# Fitting an antibody Fv to PqqD, swap by swap

The target is the pyrroloquinoline quinone biosynthesis peptide chaperone PqqD from Alphaproteobacteria; the sequence shown may be one domain of it.

Target sequence: MTDSAVPRFATGMKFRFDTVRERWVVLGPERLFLPDETAVEVLKLVDGQRSLDDIADALAARFDAPRETIAVDVAAMLRDLAEKGAIRL

Starting antibody Fv, heavy and light variable domains: VH: QVQLQESGPGLVKPSETLSLTCTVSGGFMSFLSVSWVRQPPGKGLEWIGYITFRGKTKYNPSLKSRLTISVDMSKSQFSLTLSSATAADTAVYYCARNADWWSGDGLDYWGQGTLVTVSS VL: DIVMTQSPLSLPVTPGEPASISCRSSQSLLYDDGFNELAWYLQKPGQSPQLLIYLASQRASGVPDRFSGSGSGTDFTLKISRVEAEDVGVYYCMQTFRYPITFGQGTRLEIK

The predicted pose of the binder on its target:
């Protein structure tokens, strides 16, 4: 499920705040992803340096939820975005 | 799989408060946000509002003055109250969430819905 | 509020034939990046709504490719290339461009 993988955005994908939408987006050449509030918090920690475990630790320090549940959710979320080509694991 | 189940009294008298809960069960989300949508019998869909697991809300302005949406994290429950009920509030009430993290406000997982009738 | 207007409101269809449903918004749903924040739902008899299309043209997971969405700005179309019996129900368009989120009034698709 989880491992020491270090996620990073794929070439051409931009995670940025869209001032017109007033929300964060992941924008690529032919794709738009509209992350929900939870996904935004995970994506803010995707920096090509933090492993999945590091991301889970950082979120567990901020949110009142079990670390194990956060780790499972983070892994599932980032795996799905990697399958969609926006992130590399 | 996350499951959503609405529950409430079924019948509410005019001028009383309509109260519903949405119970979340199943296993994959610790940060769930929930939207409420209603559908009068034989009519279309009306968005009521949403709440994040952290308690942030957005309400449909048409209902805002009577509406409260809340969350109890210890019970994995979301609640909706609508004060001063009238016959116009008779509807099937749904709680719903997005199926993936990337579709914005798209709602793909819906509970079964619960009918609330406002009548004498 | 953004008003969403669907047509037709009732759509009888012969199985195997195409169907087309129109949705018009009172304001543009198009952002500068070229994407429209418009979704389509199907509510089958006795069921909760299910998402078919988001961002005007992107199929949700598991939705058959006989369903397609098109349009931009204020005019949007859902097409079913070959209607099947399981496609019976009420179709709704929904905008997510601006709060409050609003739906069209629905199009009832029936087999004639």
């Amino acid at each position: 499920m989880t491992d020491s993988a270090v996620p990073r955005f794929a070439t051409g994908m931009k995670f940025r705040f869209d001032t017109v939408r007033e929300r964060w987006v992941v924008l690529g050449p032919e794709r738009l992803f509209l992350p929900d509030e939870t996904a935004v918090e995970v994506l803010k920690l995707v920096d090509g340096q933090r492993s999945l475990d590091d991301i889970a630790d950082a979120l567990a320090a901020r949110f009142d939820a079990p670390r194990e549940t956060i780790a499972v959710d983070v892994a599932a979320m980032l795996r799905d975005l990697a399958e969609k080509g926006a992130i590399r694991l | 799989q996350v499951q959503l189940q609405e529950s409430g009294p079924g019948l509410v008298k005019p001028s009383e408060t309509l109260s519903l809960t949405c119970t979340v069960s199943g296993g994959f989300m610790s940060f769930l946000s929930v939207s409420w949508v209603r559908q009068p019998p034989g009519k279309g869909l009306e968005w009521i509002g949403y709440i994040t697991f952290r308690g942030k809300t957005k309400y449909n302005p048409s209902l805002k003055s009577r509406l409260t949406i809340s969350v109890d994290m210890s019970k994995s429950q979301f609640s909706l109250t609508l004060s001063s009920a009238t016959a116009a509030d008779t509807a099937v009430y749904y709680c719903a969430r997005n199926a993936d993290w990337w579709s914005g406000d798209g709602l793909d997982y819906w509970g079964q819905g619960t009918l609330v009738t406002v009548s004498s | 509020d953004i008003v969403m207007t669907q047509s037709p409101l009732s759509l009888p269809v012969t199985p195997g034939e195409p169907a087309s449903i129109s949705c018009r918004s009172s304001q543009s749903l198009l952002y500068d990046d070229g994407f429209n924040e418009l979704a389509w739902y199907l509510q089958k008899p006795g069921q909760s709504p299910q998402l078919l299309i988001y961002l005007a043209s992107q199929r949700a997971s598991g939705v058959p490719d006989r369903f397609s969405g098109s349009g931009s700005g204020t005019d949007f179309t859902l097409k079913i290339s070959r209607v099947e019996a399981e496609d019976v129900g009420v179709y709704y368009c929904m905008q997510t461009f601006r709060y409050p989120i609003t739906f069209g009034q629905g199009t009832r698709l029936e087999i004639k």

Every structure here, and every gain, loss or tie in binding, is a computational estimate, not a measurement.

H: marks the binder's heavy chain and L: its light chain; residues without a prefix belong to PqqD. Numbering runs sequentially along each chain, so it won't match the usual antibody schemes.

The site combines greasy and charged surface. In the starting model, the heavy chain lies over helical residues such as Glu37, Ala39, Leu43, Asp73, Met77 and Leu81, and over the Leu34–Asp36 loop. H:Trp102, in CDR-H3, sits in the middle of this. The light chain uses acidic CDR-L1 residues near Arg21, with L:Phe35 and L:Leu55 against Leu32. Each mutant below is compared with the template, the best design up to that point.

## 1. H:Met29→Phe and L:Asp32→Leu

H:Met29, in CDR-H1, only grazes Asp73. L:Asp32, in CDR-L1, has no steady partner on the target. One swap brings in an aromatic ring, and the other trades a negative charge for a greasy side chain.

If both swaps are made, binding to the target is likely to be poorer, so the template stays. Neither new side chain is placed reliably in the model. With such slight contacts to begin with, the structure doesn't explain the loss or say which swap causes it.

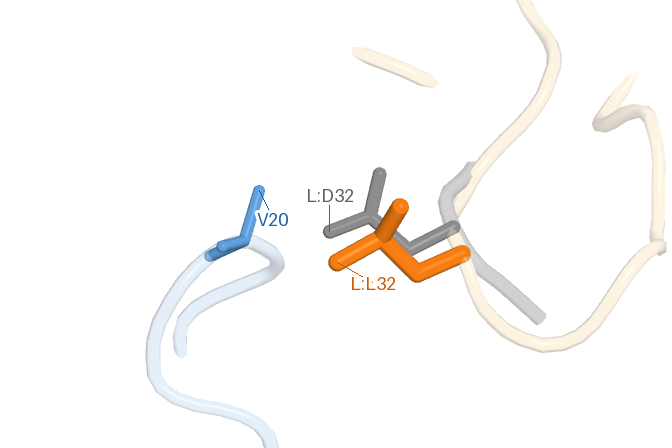
L:Asp32→Leu, with the old side chain in gray, the new one in orange and the target's Val20 in blue. Dashes in these pictures mark polar contacts in a single prediction; some don't hold up in repeat predictions, and the text doesn't count them.

## 2. H:Thr52→Ser and L:Glu37→Thr

H:Thr52, in CDR-H2, rests against Glu37 of the target. L:Glu37, in CDR-L1, forms a salt bridge with Arg21. Serine is threonine without a methyl group, while threonine in place of glutamate removes a charge.

The mutant is built from the template and, toward the target, is predicted to be the weaker binder. It is dropped. The new contacts can't be read with confidence, but losing a negative charge opposite Arg21 is a plausible contributor.

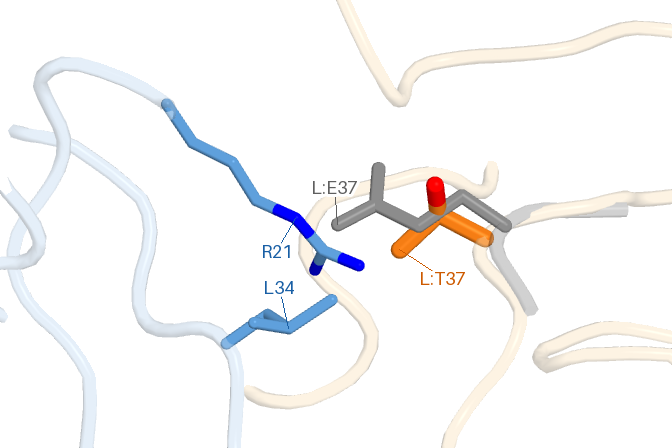
L:Glu37→Thr, shown with the target's Arg21 and Leu34.

## 3. H:Thr52→Ile and L:Asp33→Glu

H:Thr52 is swapped again, this time for a bulkier side chain with no hydroxyl. L:Asp33, in CDR-L1, pairs with Arg21 but also lies near Asp18, whose like charge should repel it. Glutamate keeps the negative charge on a longer side chain.

Together, the swaps are predicted to leave a weaker binder, and the template is unchanged. No dependable placement emerges for either residue. Since the light-chain swap preserves charge, charge alone can't account for the result; length or the heavy-chain swap may matter.

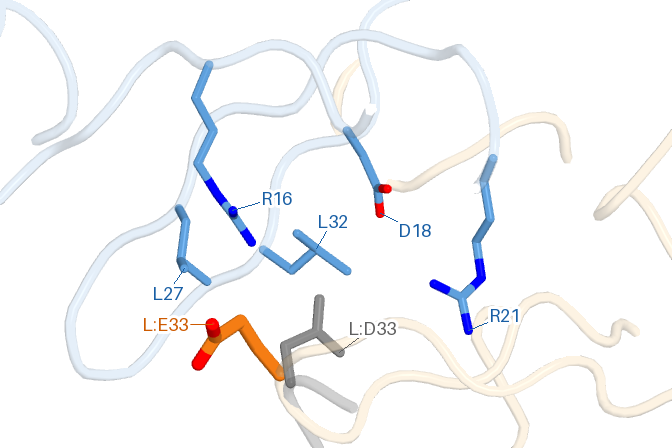
L:Asp33→Glu, shown with the target's Arg16, Asp18, Arg21, Leu27 and Leu32.

## 4. H:Gly104→Leu and L:Leu55→Ile

H:Gly104, in CDR-H3, makes a backbone-to-backbone hydrogen bond with Leu34. L:Leu55, in CDR-L2, sits against Leu32. The first swap adds a sizeable side chain where there was none; the second only changes the shape of a greasy one.

This pair may render the binder much less potent at binding the target than the template, which is kept. The model gives no trustworthy position for either new residue. Crowding by leucine at the glycine position is a reasonable suspicion, but the pair doesn't isolate it.

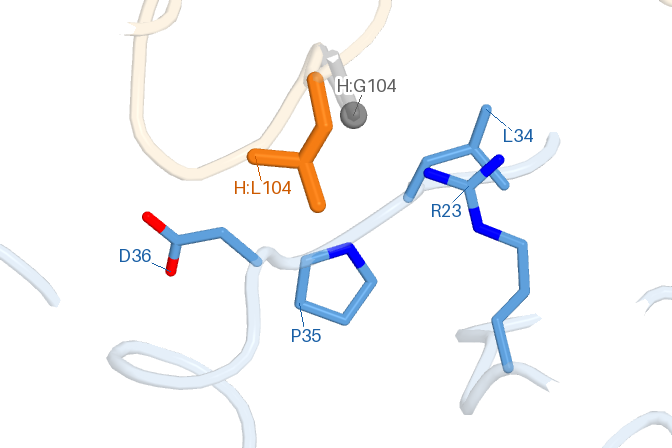
H:Gly104→Leu, shown with the target's Arg23, Leu34, Pro35 and Asp36.

## 5. H:Thr52→Ser and H:Trp102→Tyr

H:Thr52→Ser returns, now beside a change to H:Trp102. That tryptophan covers Phe33, Pro35, Ala39, Leu43, Met77, Leu81 and Lys84, and hydrogen-bonds with Leu34 and Asp80. Tyrosine is still aromatic, but smaller.

With both swaps made, binding is likely to be far poorer, so neither is carried forward. The new side chains have no reliable placement. Tyrosine's smaller surface may fill the site less well, though the serine could contribute.

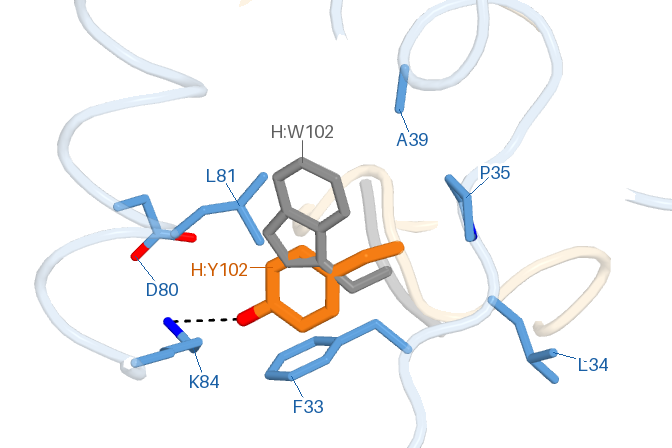
H:Trp102→Tyr, shown with the target's Phe33, Leu34, Pro35, Ala39, Asp80, Leu81 and Lys84.

## 6. H:Ser30→Thr and L:Tyr31→Trp

H:Ser30, in CDR-H1, hydrogen-bonds to Asp73, including through its backbone. L:Tyr31, in CDR-L1, lies against Val20 and Arg21. Threonine keeps serine's hydroxyl and adds a methyl group; tryptophan is a larger aromatic than tyrosine.

Built from the same template, this mutant is the weaker binder by prediction, and the template holds. Neither replacement settles into a pose worth interpreting. Both swaps keep much of the original chemistry, so the cause remains open.

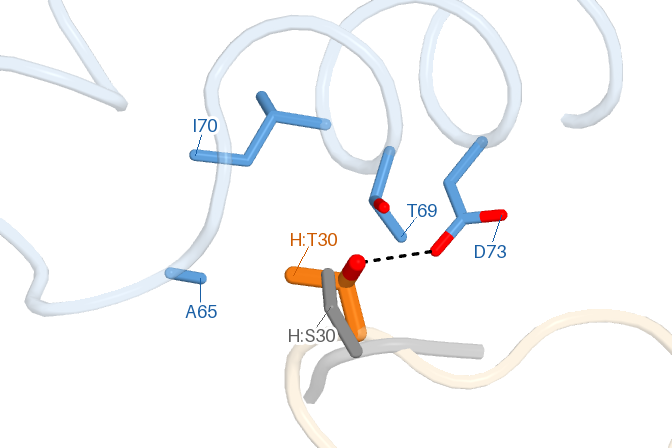
H:Ser30→Thr, shown with the target's Ala65, Thr69, Ile70 and Asp73.

## 7. H:Trp102→Tyr and H:Ser103→Phe

H:Trp102→Tyr is tried with a new neighbor. H:Ser103, also in CDR-H3, has only a faint contact with Leu34, and phenylalanine makes it large and greasy.

The two swaps are predicted to leave a much weaker binder, and the template stands. Again, the modelled contacts are too uncertain to read. The result is consistent with a need for tryptophan's larger surface at 102, but the added bulk at 103 may also do harm.

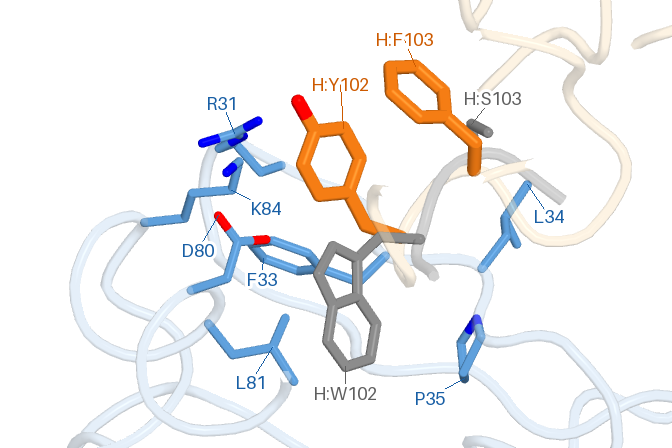
H:Trp102→Tyr and H:Ser103→Phe, shown with the target's Arg31, Phe33, Leu34, Pro35, Asp80, Leu81 and Lys84.

## 8. H:Asn98→Pro and H:Trp101→His

Both positions are in CDR-H3. H:Asn98 has a marginal contact with Asp36. H:Trp101 shares a backbone-to-backbone hydrogen bond with Asp36 and lies against Ala76, Met77 and Asp80. Histidine is smaller and more polar than tryptophan.

These swaps may render the binder far more potent at binding the target than the template. Both are carried forward. H:His101 keeps the backbone bond, adds another hydrogen bond to Asp36, and still touches Met77. Nearby, H:Thr52 gains a hydrogen bond to Glu37, while H:Ser30 loses its backbone bond to Asp73. Histidine's polarity probably suits Asp36, but the proline's share is unknown.

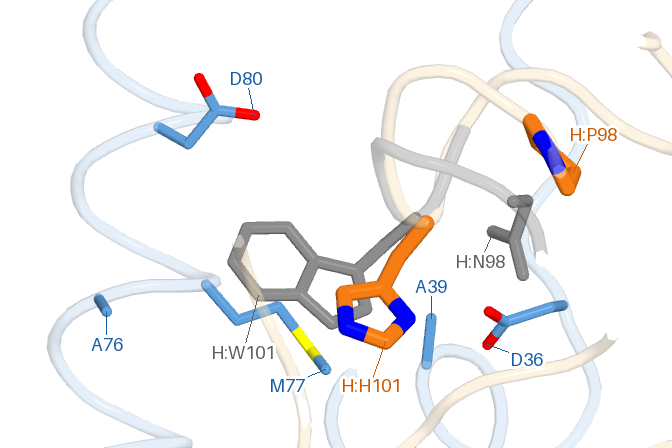
H:Trp101→His and H:Asn98→Pro, shown with the target's Asp36, Ala39, Ala76, Met77 and Asp80.

## 9. H:Ser33→Asn and L:Phe97→Leu

Neither H:Ser33, in CDR-H1, nor L:Phe97, in CDR-L3, has a steady contact with the target. Asparagine is a larger polar residue, and leucine replaces an aromatic ring with a smaller greasy group.

If these swaps are made, binding is likely to be poorer, and the template is retained. H:Asn33 makes only a slight contact with Asp36, and L:Leu97 makes none. The contacts don't explain the drop.

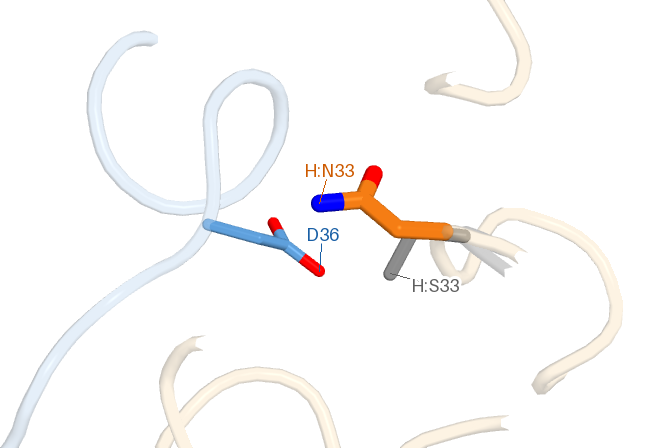
H:Ser33→Asn, shown with the target's Asp36.

## 10. H:His101→Ile and L:Asp33→Met

H:His101 now hydrogen-bonds to Asp36 and touches Met77. L:Asp33 has its salt bridge with Arg21 and also touches Leu27. Both swaps replace polar or charged side chains with greasy ones.

Made from the template, this mutant is predicted to be much the weaker binder toward the target, so both swaps are discarded. No firm contacts can be assigned to the new residues. Isoleucine can't hydrogen-bond through its side chain and methionine can't form the salt bridge; either loss could contribute.

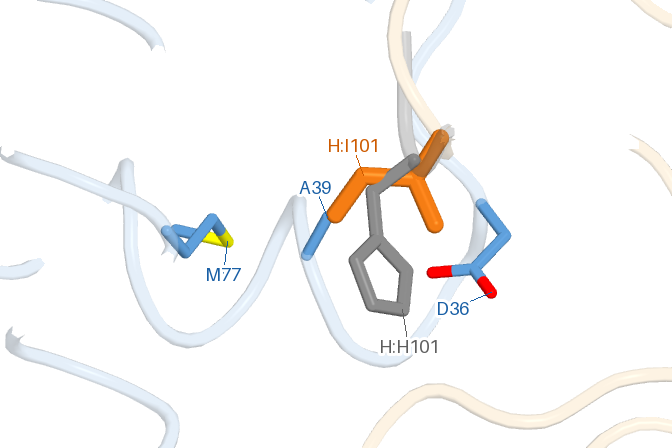
H:His101→Ile, shown with the target's Asp36, Ala39 and Met77.

## 11. H:Met29→Phe and H:Lys56→Thr

H:Met29→Phe comes back on the newer template, where H:Met29 has no steady contact. H:Lys56, in CDR-H2, began with a salt bridge to Glu37 but now barely reaches it. Threonine is shorter and uncharged, with a hydroxyl.

This combination is predicted to leave a stronger binder, and both swaps join the template. H:Phe29 lies against Asp73 and hydrogen-bonds to it through its backbone, while H:Thr56 hydrogen-bonds to Glu37. Those new contacts may explain the gain, though the two contributions can't be separated.

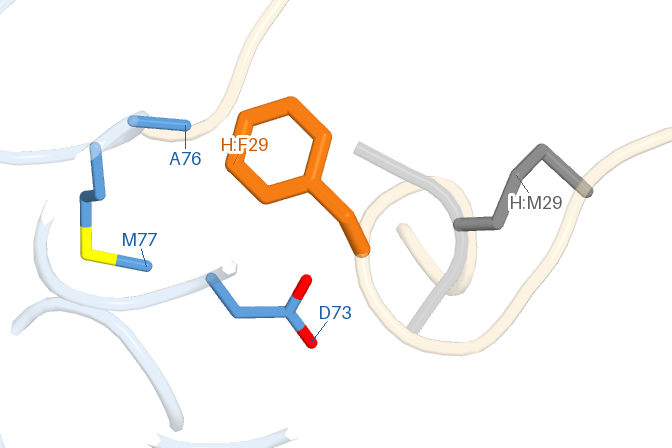
H:Met29→Phe, shown with the target's Asp73, Ala76 and Met77.

## 12. H:Gly104→Pro and L:Arg98→Glu

H:Gly104 still has its backbone bond with Leu34. L:Arg98, in CDR-L3, has no steady target contact. Proline stiffens the backbone, and glutamate reverses a charge.

The pair may render the binder less potent at binding the target than the template, which doesn't change. H:Pro104 touches Leu34 but no longer hydrogen-bonds with it, a likely cost of proline's constrained backbone. L:Glu98 finds no partner, so its effect is unclear.

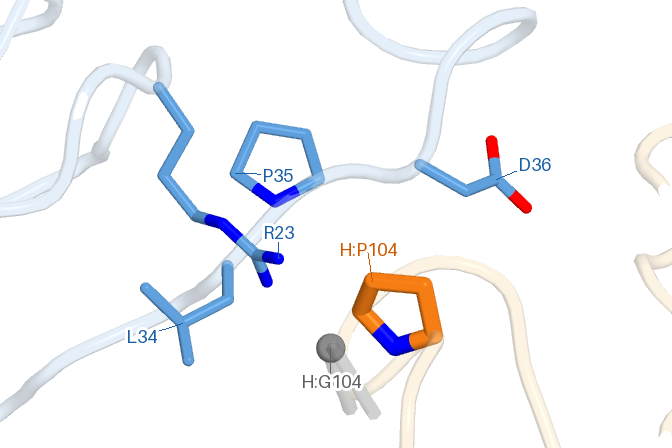
H:Gly104→Pro, shown with the target's Arg23, Leu34, Pro35 and Asp36.

## 13. H:Trp102→Ile and L:Phe97→Leu

H:Trp102 keeps its broad contact with the site, and isoleucine would replace its aromatic rings with a small greasy group. L:Phe97→Leu is tried again at a position away from the target.

With these swaps, binding is likely to be far poorer, so the tryptophan and phenylalanine remain. H:Ile102 keeps the backbone bond with Leu34 but touches only Phe33, Met77 and Leu81. The hydrogen bond to Asp80 goes too. The smaller, nonpolar side chain probably matters, though L:Leu97 also changed.

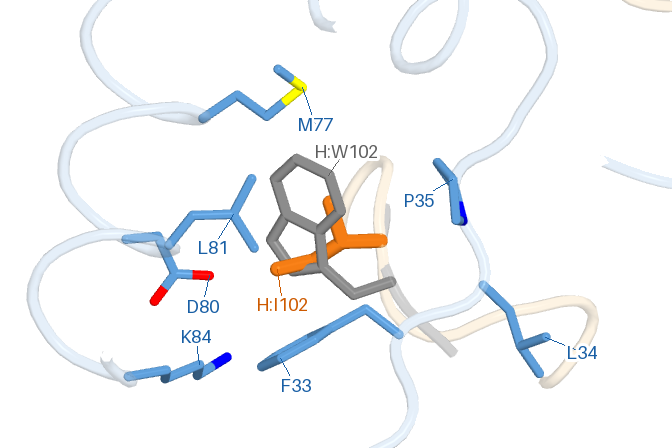
H:Trp102→Ile, shown with the target's Phe33, Leu34, Pro35, Met77, Asp80, Leu81 and Lys84.

## 14. H:Gly104→Pro and L:Phe97→Leu

Two earlier swaps now meet: proline at the glycine that bonds with Leu34, and leucine at the light-chain position without a steady contact.

Compared with the template it was built from, the mutant is predicted to be a much weaker binder. Both swaps are rejected. H:Pro104 touches Leu34, Pro35 and Asp36, yet the backbone bond is gone. L:Tyr99 gains a hydrogen bond to Arg23, while H:Trp102 loses contact with Leu43. Extra touching evidently doesn't make up for the losses in this prediction.

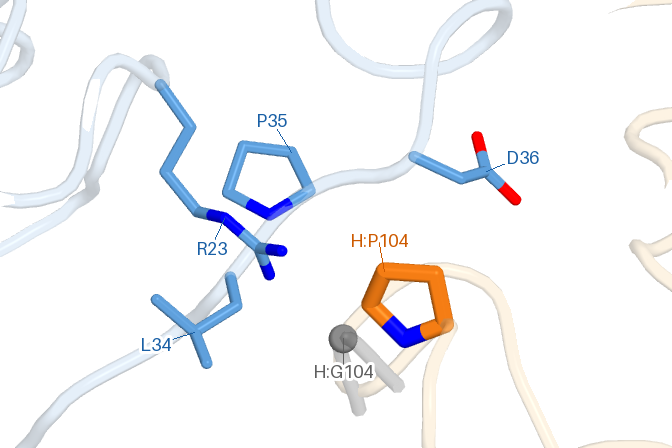
H:Gly104→Pro, shown with the target's Arg23, Leu34, Pro35 and Asp36.

## 15. H:Trp102→Ile and L:Arg98→Glu

H:Trp102→Ile is now paired with the charge reversal at L:Arg98, which has no steady contact with the target.

The swaps are predicted to leave the binder much weaker, and neither is kept. H:Ile102 retains the Leu34 backbone bond but reaches only Phe33 and Leu81 with its side chain. H:Phe29 also loses its contacts with Asp73. Reduced coverage at 102 is the likeliest visible reason, while L:Glu98 still has no partner.

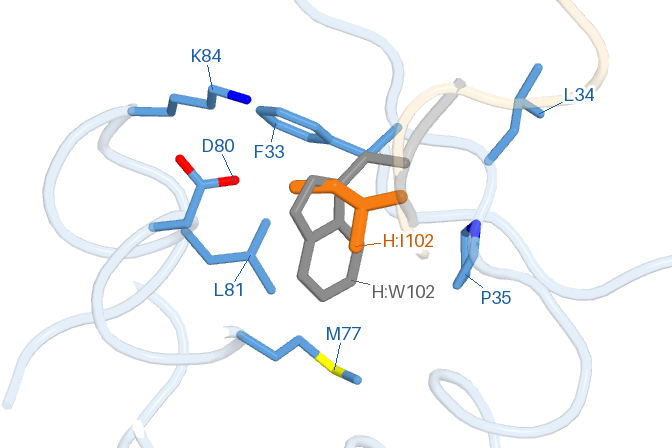
H:Trp102→Ile, shown with the target's Phe33, Leu34, Pro35, Met77, Asp80, Leu81 and Lys84.

## 16. H:Trp102→Ile and H:Gly104→Pro

Here both swaps fall in the same stretch of CDR-H3: the broad aromatic at 102 and the backbone-bonding glycine at 104.

Together they may render the binder far less potent at binding the target, so the template is left alone. H:Ile102 again covers only Phe33 and Leu81, and H:Pro104 touches Leu34 without the original hydrogen bond. Lost surface and a lost backbone bond could both contribute.

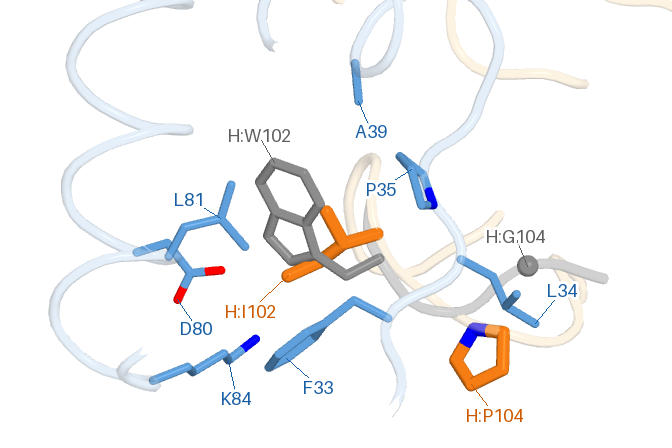
H:Trp102→Ile and H:Gly104→Pro, shown with the target's Phe33, Leu34, Pro35, Ala39, Asp80, Leu81 and Lys84.

## 17. H:Asp100→Thr and H:Trp102→Ile

H:Asp100, in CDR-H3, forms a salt bridge with Lys84 but sits near the like-charged Asp80. Threonine removes both the attraction and the repulsion. H:Trp102→Ile accompanies it.

If both are made, binding to the target is likely to be far poorer, and the template survives intact. H:Thr100 makes only a faint contact with Asp80, H:Ile102 again has reduced coverage, and H:Phe29 loses its contacts with Asp73. The missing salt bridge may add to the cost of losing tryptophan, but its share can't be isolated.

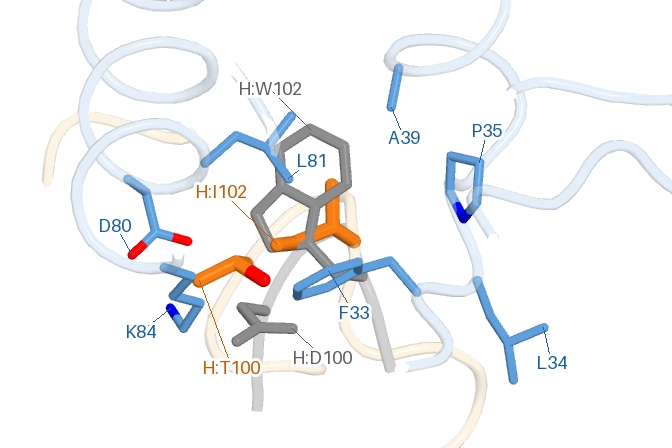
H:Trp102→Ile and H:Asp100→Thr, shown with the target's Phe33, Leu34, Pro35, Ala39, Asp80, Leu81 and Lys84.

## The design that emerges

The overall best is the template after mutant 11, carrying H:Met29→Phe, H:Lys56→Thr, H:Asn98→Pro and H:Trp101→His. It is predicted to bind far better than the starting design.

Final sequence: VH: QVQLQESGPGLVKPSETLSLTCTVSGGFFSFLSVSWVRQPPGKGLEWIGYITFRGTTKYNPSLKSRLTISVDMSKSQFSLTLSSATAADTAVYYCARPADHWSGDGLDYWGQGTLVTVSS VL: DIVMTQSPLSLPVTPGEPASISCRSSQSLLYDDGFNELAWYLQKPGQSPQLLIYLASQRASGVPDRFSGSGSGTDFTLKISRVEAEDVGVYYCMQTFRYPITFGQGTRLEIK

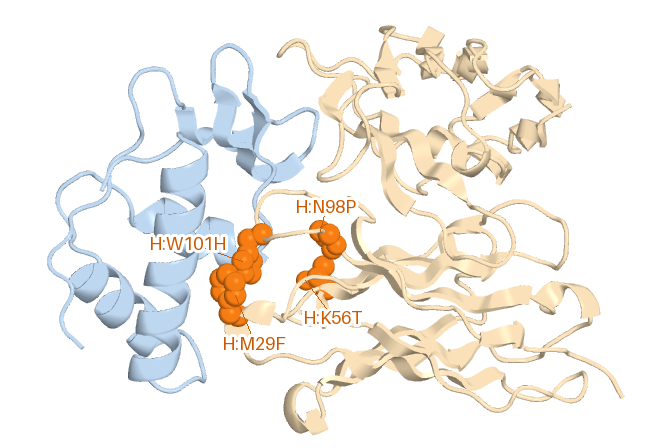
The whole final complex, with PqqD in pale blue, the binder in pale orange and the side chains that differ from the start as orange spheres.

## What this target wants from a binder

The predictions favor a large aromatic at H:102, where tryptophan spans the greasy patch around Phe33, Pro35, Met77 and Leu81 and also hydrogen-bonds to Asp80. Every mutant with tyrosine or isoleucine there fares far worse, although each carries a second swap. At H:104, they favor glycine and its backbone bond with Leu34; leucine and proline both coincide with losses.

Next to Asp36, a polar side chain that can hydrogen-bond looks useful at H:101. Histidine arrives with the largest gain, and isoleucine with a large loss, but neither was tested alone. Around Glu37, threonine at H:52 and H:56 offers small, polar contacts; serine and isoleucine at H:52 appear only in weaker mutants. Phenylalanine at H:29 depends on its setting: it accompanies a loss on the first template and a gain on the later one, where it meets Asp73.

On the light chain, Arg21 calls for negative charge, supplied by L:Asp33 and L:Glu37. Replacing either is best avoided, and even glutamate for L:Asp33 comes with a loss. Finally, lack of contact is no license to change a residue: mutants altering L:Phe97 or L:Arg98 all do worse, though their partner swaps may be to blame.